Thymidylate kinase is the enzyme that phosphorylates dTMP on the way to DNA synthesis, and a bacterial form was the target here. The site lay on its C-terminal helix and tail and on neighboring loops and strands, where charged and hydrophobic side chains are interspersed.

Target sequence: MVFVFEGIDGTGKTTLSKMVFSYYSSLFPGRVFWFSEPSETGLGKKLRDILKYSDFNLNIFEQVLLFDADRSYFVRNVLLPVMREDNIVIVDRSFISTYAYQILNVEDESLRRLLIDVTEFSTNGVFFDVVLFFDCEVEISLGRRKEKDNFESQGFDFLNRVRENYKQFLLSGHRKIGRVVNIDASKSLEEVYEGVIKVFREFVGDVG

Starting antibody Fv: VH: EVQLQQSGPELVKPGASVKMSCKASGYTFGFFKIHWVKQKPGQGLEWIGYIMPRKGSTKYNEKFKGKATLTSDKSSSTAYMELSSLTSEDSAVYYCARGYTMKYWGQGTLVTVSA VL: DIVMTQSPATLSVTPGDRVSLSCRASQSIVKMLHWYRQKSHESPRLLIKYAYALMSGIPSRFSGSGSGSDFTLSINSVEPEDVGVYYCQNSYTYPLTFGSGTKLEIK

Co-folded model of the target and the binder:
Amino acid sequence: MVFVFEGIDGTGKTTLSKMVFSYYSSLFPGRVFWFSEPSETGLGKKLRDILKYSDFNLNIFEQVLLFDADRSYFVRNVLLPVMREDNIVIVDRSFISTYAYQILNVEDESLRRLLIDVTEFSTNGVFFDVVLFFDCEVEISLGRRKEKDNFESQGFDFLNRVRENYKQFLLSGHRKIGRVVNIDASKSLEEVYEGVIKVFREFVGDVG
Amino acid sequence: EVQLQQSGPELVKPGASVKMSCKASGYTFGFFKIHWVKQKPGQGLEWIGYIMPRKGSTKYNEKFKGKATLTSDKSSSTAYMELSSLTSEDSAVYYCARGYTMKYWGQGTLVTVSA
Amino acid sequence: DIVMTQSPATLSVTPGDRVSLSCRASQSIVKMLHWYRQKSHESPRLLIKYAYALMSGIPSRFSGSGSGSDFTLSINSVEPEDVGVYYCQNSYTYPLTFGSGTKLEIK
């Protein structure tokens, strides 16, 4: 069972994914896995440095290729080997992030098609049983973020577009996605956590 | 390999009860729901309900409330269904199936209700 | 309860034909639809989950499409082993419900 946590930063997504990981790891020792993208692989760490911490002015095409390279490596070497039916696999961001942050902002239709095809190949053999979309008003998410990045100065309009891109993409459906669940991230951490656990209980037996 | 092994065929009288079993192997029994599905001869599939074996919690199709009772035994990795107050309408093959998407199915238990 | 309507009831084909089986839900189920095939004297077998996702071990000639309330299972070149009854199933809400089935036969 693969559960993917998606949404803009400041929605509590990463914190909640780790809380859920800890909870289920106590119930099913050795059967629960947590990953994030960009990946923690040796390749993924180098690519994260290039994407997040370099002063390279990468365009959307270059960003997508780098994210997809990491994703393809991570999927083949890390994700697929643990993607067993009775494992709980939690992934903090995946290809849906690349659609929301990059691909759906591309106006040229030929380029968009190319990037879609490349991104589709980056997840060959993967099926995401559940996508949890953490949603709230951008003002709320900006107020919660501890780190400021280049997106905060242009951030409201850009992040609002990303939020709408998520909604558009997830509403239309995708071959590699099962159930999509909208999580109201404006609620308290405890309330959102209980909502997330309720979602997991639909798919994983009696857990308490 | 995942297997669901069901109990053999049952011939029962109207008004009686019958209890059938579904023994699971090849996975952690409490991890997945066990669904039960009815199929009358030459007809389609009807969902009866599920049991969550770890805590024994159940969900029933309203059509089968009072007719079917779902239980489980963790020590034997076995799910059970009991049908009560049998009539000819209960003559069918009954399947158990595992998981949210019902990927794995038992071979079925034929129940025949005959006077 | 969500009513699942399948058509046609029976489909008689020649090996190599392209076929399409229709399934309609009485309300939108987004893509929470699964397809099963049941061969004579066998248990149902899950072919496609969530309208599109082909199960491991199912030949690539099978595909699924649709969303909302209208769904299609396609076989692009029917083989004799594909005979059986095909069921669609709602998984959007309880109770889980099945269509009445489409019987696929070889002429």

All structures and outcomes described here were computed, and none was checked by experiment. Binder residues are marked HC (heavy chain) or LC (light chain) and numbered sequentially along each chain; unmarked residues belong to the target. Each candidate was made from, and compared with, the running best, initially the starting design.

The first candidate, HC K103H with LC K31I, was predicted to bind far worse. HC K103 had grazed E85, and LC K31 had rested against G173. The variant could not be placed reliably on the target, so any role for the lost positive charges remained conjecture.

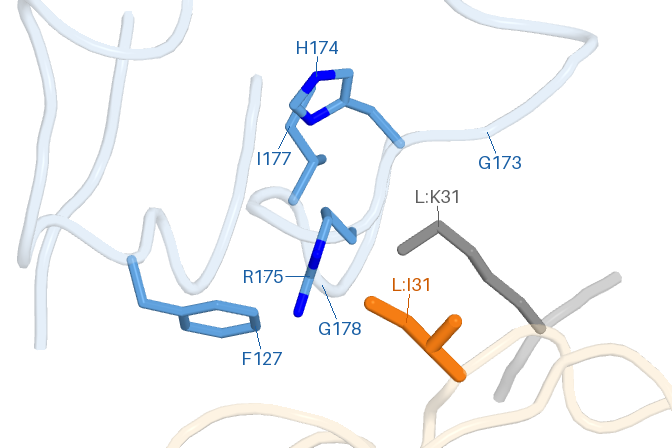
LC K31I near target G173, H174 and R175, with the old side chain gray, the new one orange and target residues blue. These views use one predicted model apiece and draw its polar contacts as dashes; only those that persist from model to model count as bonds in the text.

HC F32P, HC Y104F and LC Y92V together were computed to be highly unfavorable, leaving the binding mode uncertain. HC F32 had lain against E85 and D86, HC Y104 had hydrogen-bonded to E85, and LC Y92 had only brushed R179. Proline constrains the backbone and phenylalanine lacks the hydroxyl, either of which could have mattered.

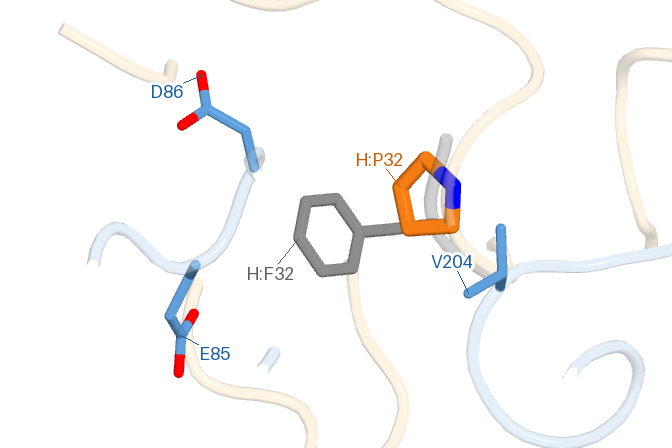
HC F32P beside target E85, D86 and V204.

With LC M32Q and LC Y52N, predicted binding was much stronger, and this became the running best. The new amides kept the old contacts, LC Q32 with R179 and LC N52 with R175, while LC K31 gained a hydrogen bond to the H174 backbone. Polar side chains may suit these arginines better, although neither replacement was tried alone.

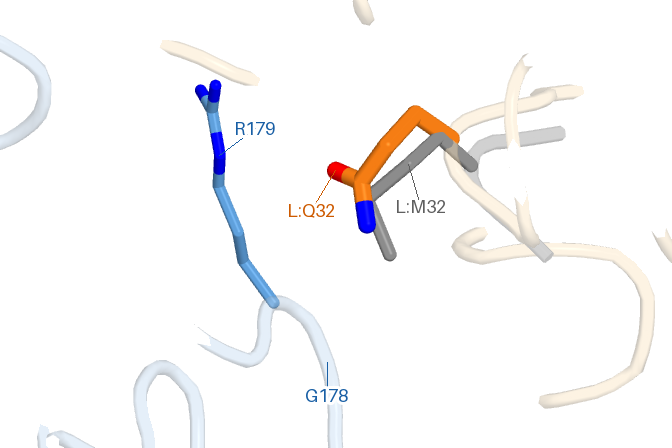
LC M32Q beside target G178 and R179.

Combining HC F31L with LC Y92D was predicted to be harmful. HC L31 retained F28, D86, I88 and the backbone hydrogen bond with G205 but lost N87 and V204, suggesting that it filled this partly hydrophobic patch less well. LC D92, like the tyrosine, hardly reached R179.

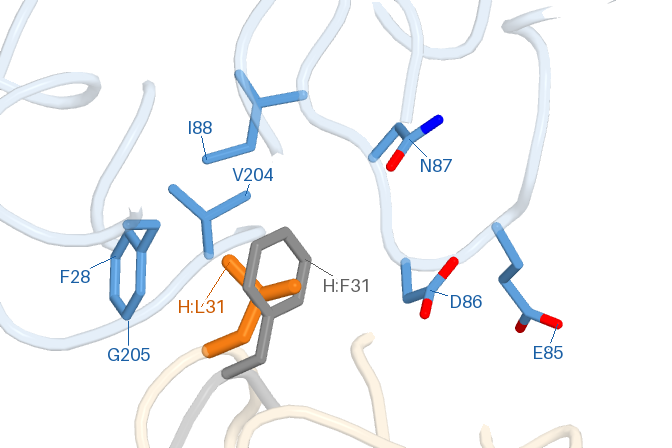
HC F31L among target F28, I88, V204 and G205.

The candidate carrying LC N52S and LC S91Y was predicted to bind worse. LC S52 loosened the contact with R175, and LC Y91 found no stable partner where serine had skimmed R179. Hydrogen bonds from HC Y100 to R179 and from LC K31 to H174 also disappeared, perhaps because the bulky tyrosine shifted the interface.

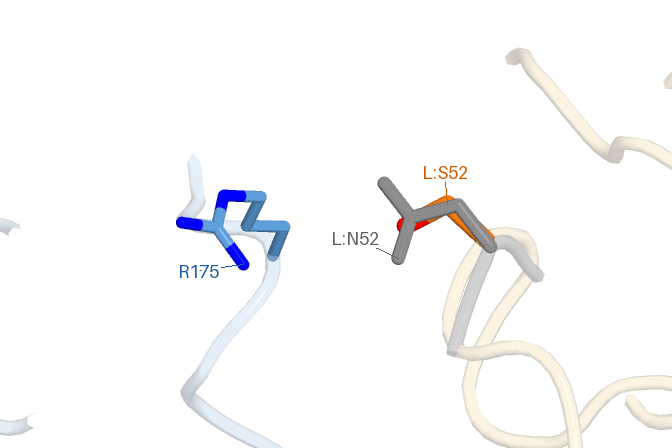
LC N52S beside target R175.

HC F32S with HC R54W was predicted to be severely deleterious. The replacements removed the ring lying on E85 and D86 and put a large indole where arginine had met V207. No dependable complex emerged to show which mattered.

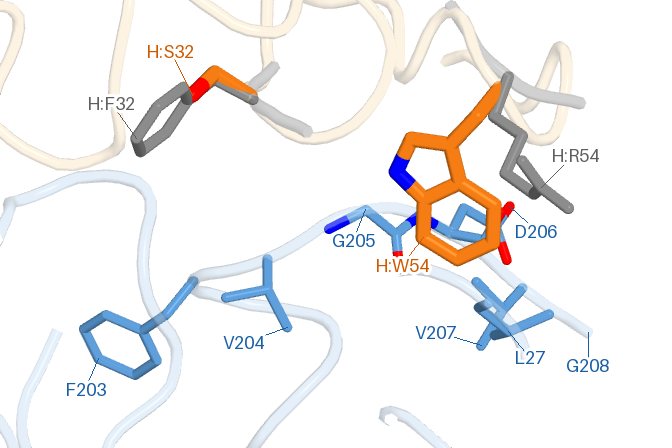
HC R54W and HC F32S, laid onto the earlier design's pose, near target F203 through G208.

Predicted binding was far weaker with HC K103N and LC Y50D, and the model settled on no clear orientation. LC Y50 had covered F127, G178 and R179, a surface that a short aspartate would probably cover poorly. HC N103 also gave up the positive charge near E85.

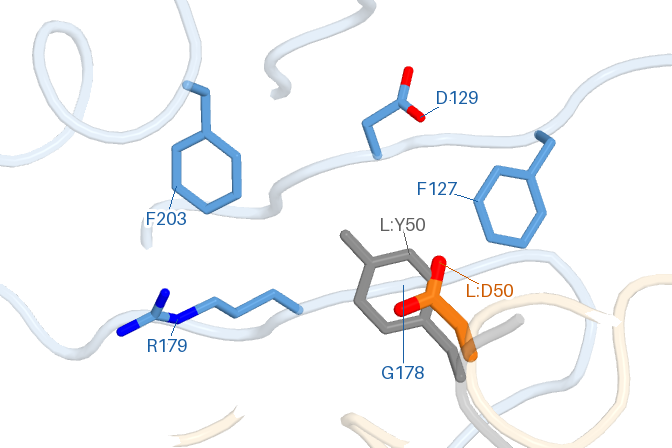
LC Y50D near target F127, D129, G178 and R179.

The pair HC F32L and HC Y100H was predicted to be neutral and was not retained. Leucine preserved the contacts with E85 and D86, and histidine stayed against F203 without tyrosine's hydrogen bond to R179. The HC K33 salt bridge to E202 and the HC Y104 hydrogen bond to E85 were also lost, so some polar contacts appeared dispensable in this setting.

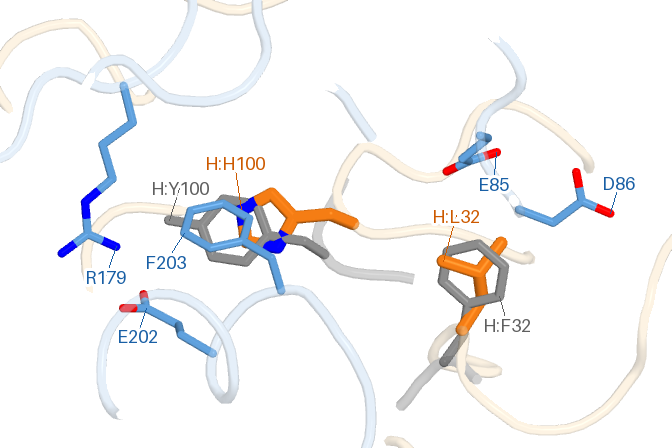
HC Y100H and HC F32L with target E85, D86, R179, E202 and F203.

HC F32I with LC Y50R was computed to be very unfavorable and gave no trustworthy placement. Isoleucine branches closer to the backbone than phenylalanine or leucine and may have fitted poorly against E85 and D86. Arginine, meanwhile, exchanged the ring on F127 for a positive charge near R179.

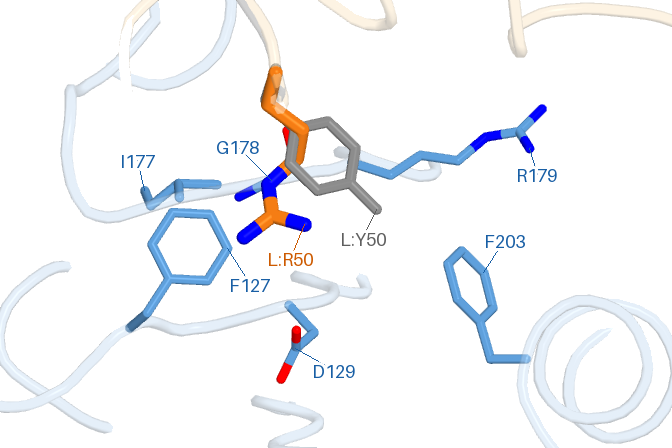
LC Y50R, laid onto the earlier design's pose, near target F127, D129 and R179.

A candidate with HC F32Q and LC A53L was predicted to bind much worse. Glutamine replaced the nonpolar surface against E85 and D86, and leucine may have crowded F127, which alanine had already touched. With the docking unresolved, neither explanation could be checked.

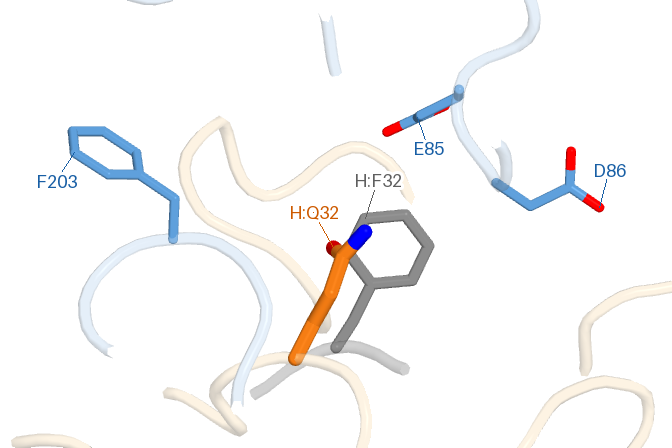
HC F32Q near target E85, D86 and F203.

HC G30T and HC R54G were together predicted to be strongly beneficial, giving a new running best. Glycine at HC 30 had only skirted F28 and G205, whereas threonine hydrogen-bonded to the V207 backbone. HC G54 largely gave up arginine's contact with V207, and HC M52 gained one with V204. Removing the long side chain may have let the tail settle against the threonine.

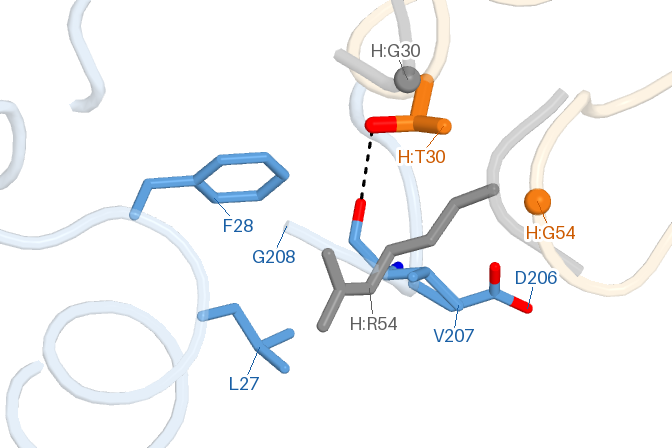
HC G30T and HC R54G near target F28, D206, V207 and G208.

Introducing HC T28S and LC N52T was predicted to be harmless but no improvement, so the running best stood. HC S28 lost the hydrogen bond to R31, and LC T52 drew back from R175. A new hydrogen bond between the LC S91 backbone and R179 may have compensated.

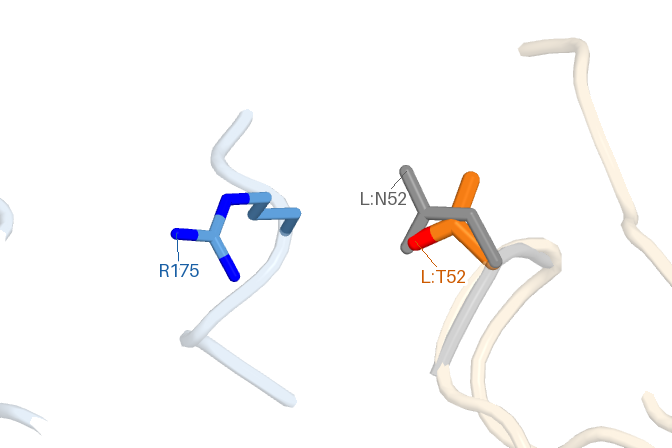
LC N52T beside target R175.

The triple replacement HC T28P, HC F31M and HC K103R was predicted to be helpful and was carried forward. HC P28 traded the hydrogen bond to R31 for close contact with F28 and R31. HC M31 kept F28, R31, I88 and the G205 backbone bond but released D86 and V204. HC R103 formed a salt bridge with E85, which lysine had scarcely reached, while HC R98 moved its bridge from E85 to D86. Pairing each acid with an arginine was a plausible, though not isolated, source of the gain.

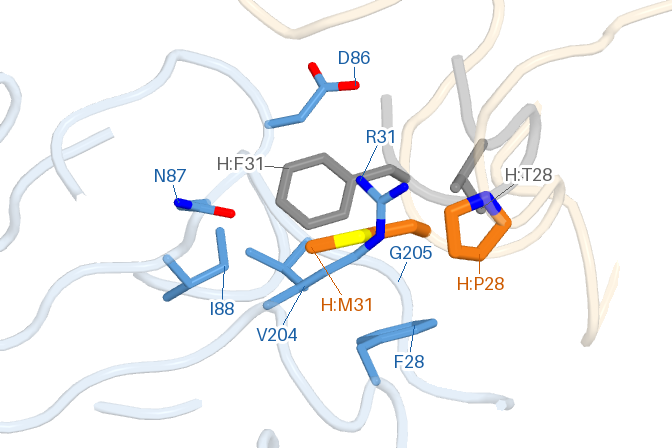
HC F31M and HC T28P near target F28, R31, I88 and G205.

Predicted binding became far weaker with HC M31L and LC K49F. Leucine lost R31 but picked up D86 and V204, and HC R98 returned from D86 to E85. LC F49 still touched F127 but could not form lysine's salt bridge with D129. Leaving that acid unpaired may have been costly, although leucine at HC 31 had also featured in an earlier setback.

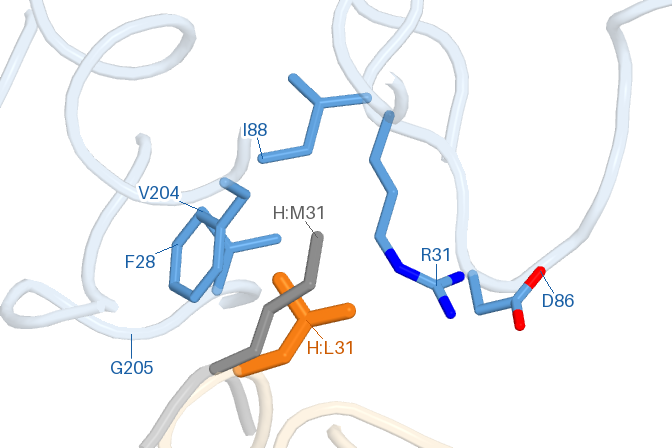
HC M31L among target F28, R31, D86, I88 and V204.

HC M31I, HC Y100F and LC Y50H were jointly predicted to be very harmful, with no credible bound arrangement. They altered the side chain against F28 and I88, removed the hydroxyl bonded to R179, and shrank the ring over F127, D129 and G178. That hydrogen bond had been lost before without penalty, making it an unlikely sole cause.

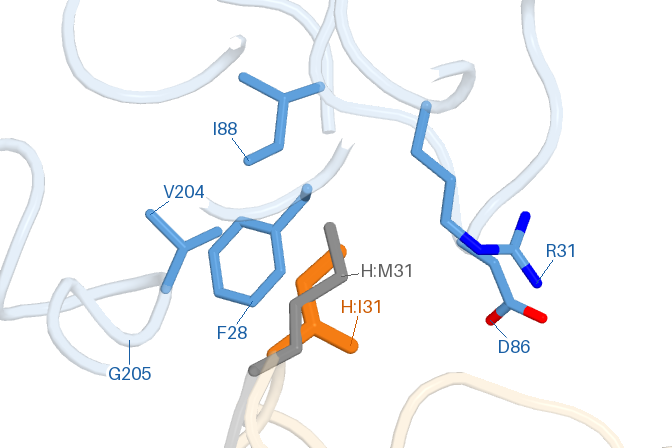
HC M31I among target F28, R31, I88 and G205.

HC F32T with HC R98N was computed to be unfavorable. Threonine lost phenylalanine's contacts with M1 and D86 and only grazed G205, while asparagine forfeited the D86 salt bridge. Both changes thus withdrew from the same acid, and the HC T30 bond to V207 also vanished.

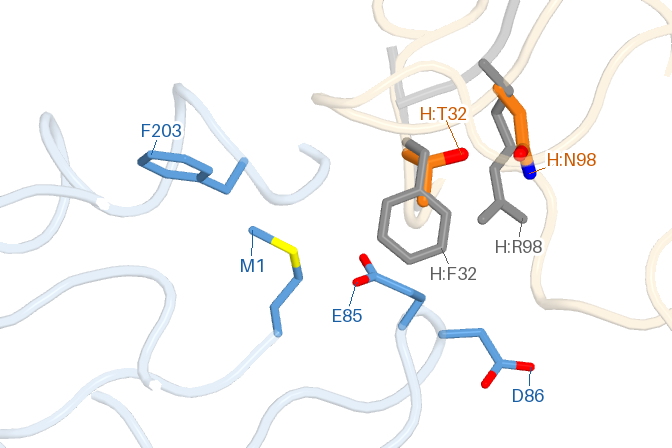
HC F32T and HC R98N near target M1, E85 and D86.

The best design overall carried HC T28P, HC G30T, HC F31M, HC R54G, HC K103R, LC M32Q and LC Y52N. It had a confidently modelled interface and was predicted to bind far better than the start.

Final Fv: VH: EVQLQQSGPELVKPGASVKMSCKASGYPFTMFKIHWVKQKPGQGLEWIGYIMPGKGSTKYNEKFKGKATLTSDKSSSTAYMELSSLTSEDSAVYYCARGYTMRYWGQGTLVTVSA VL: DIVMTQSPATLSVTPGDRVSLSCRASQSIVKQLHWYRQKSHESPRLLIKYANALMSGIPSRFSGSGSGSDFTLSINSVEPEDVGVYYCQNSYTYPLTFGSGTKLEIK

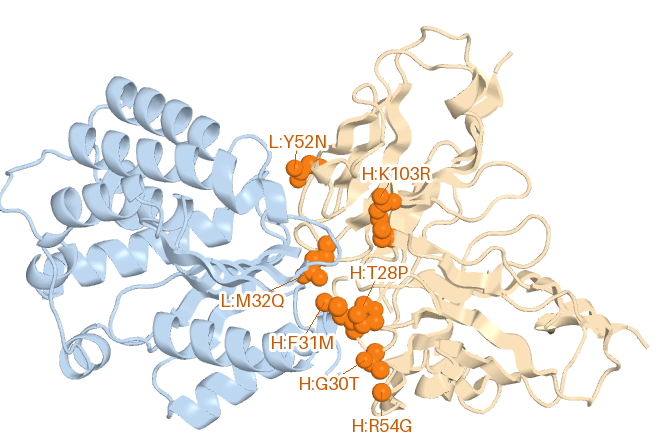
The final complex, with the target pale blue, the binder pale orange and side chains that differ from the start as orange spheres.

Because replacements always came in groups, the preferences at single positions remained inferences. The predictions favored positive charges facing the target's acids: HC R103 at E85, HC R98 at D86, LC K49 at D129, and HC K33 and HC K55 at E202 and D206. They favored nonpolar contact with F28 and I88 through HC P28 and HC M31, with F127 through LC Y50 and a small LC A53, and with F203 through a ring at HC 100. Neutral amides at LC 32 and LC 52 suited R179 and R175, while HC T30, paired with HC G54, engaged the backbone of the tail.

The predictions argued against replacing LC Y50, placing leucine or isoleucine at HC 31, or removing the charges at HC 98, HC 103 and LC 49. At HC 32 they favored keeping phenylalanine or using leucine, and avoiding proline, isoleucine and polar side chains.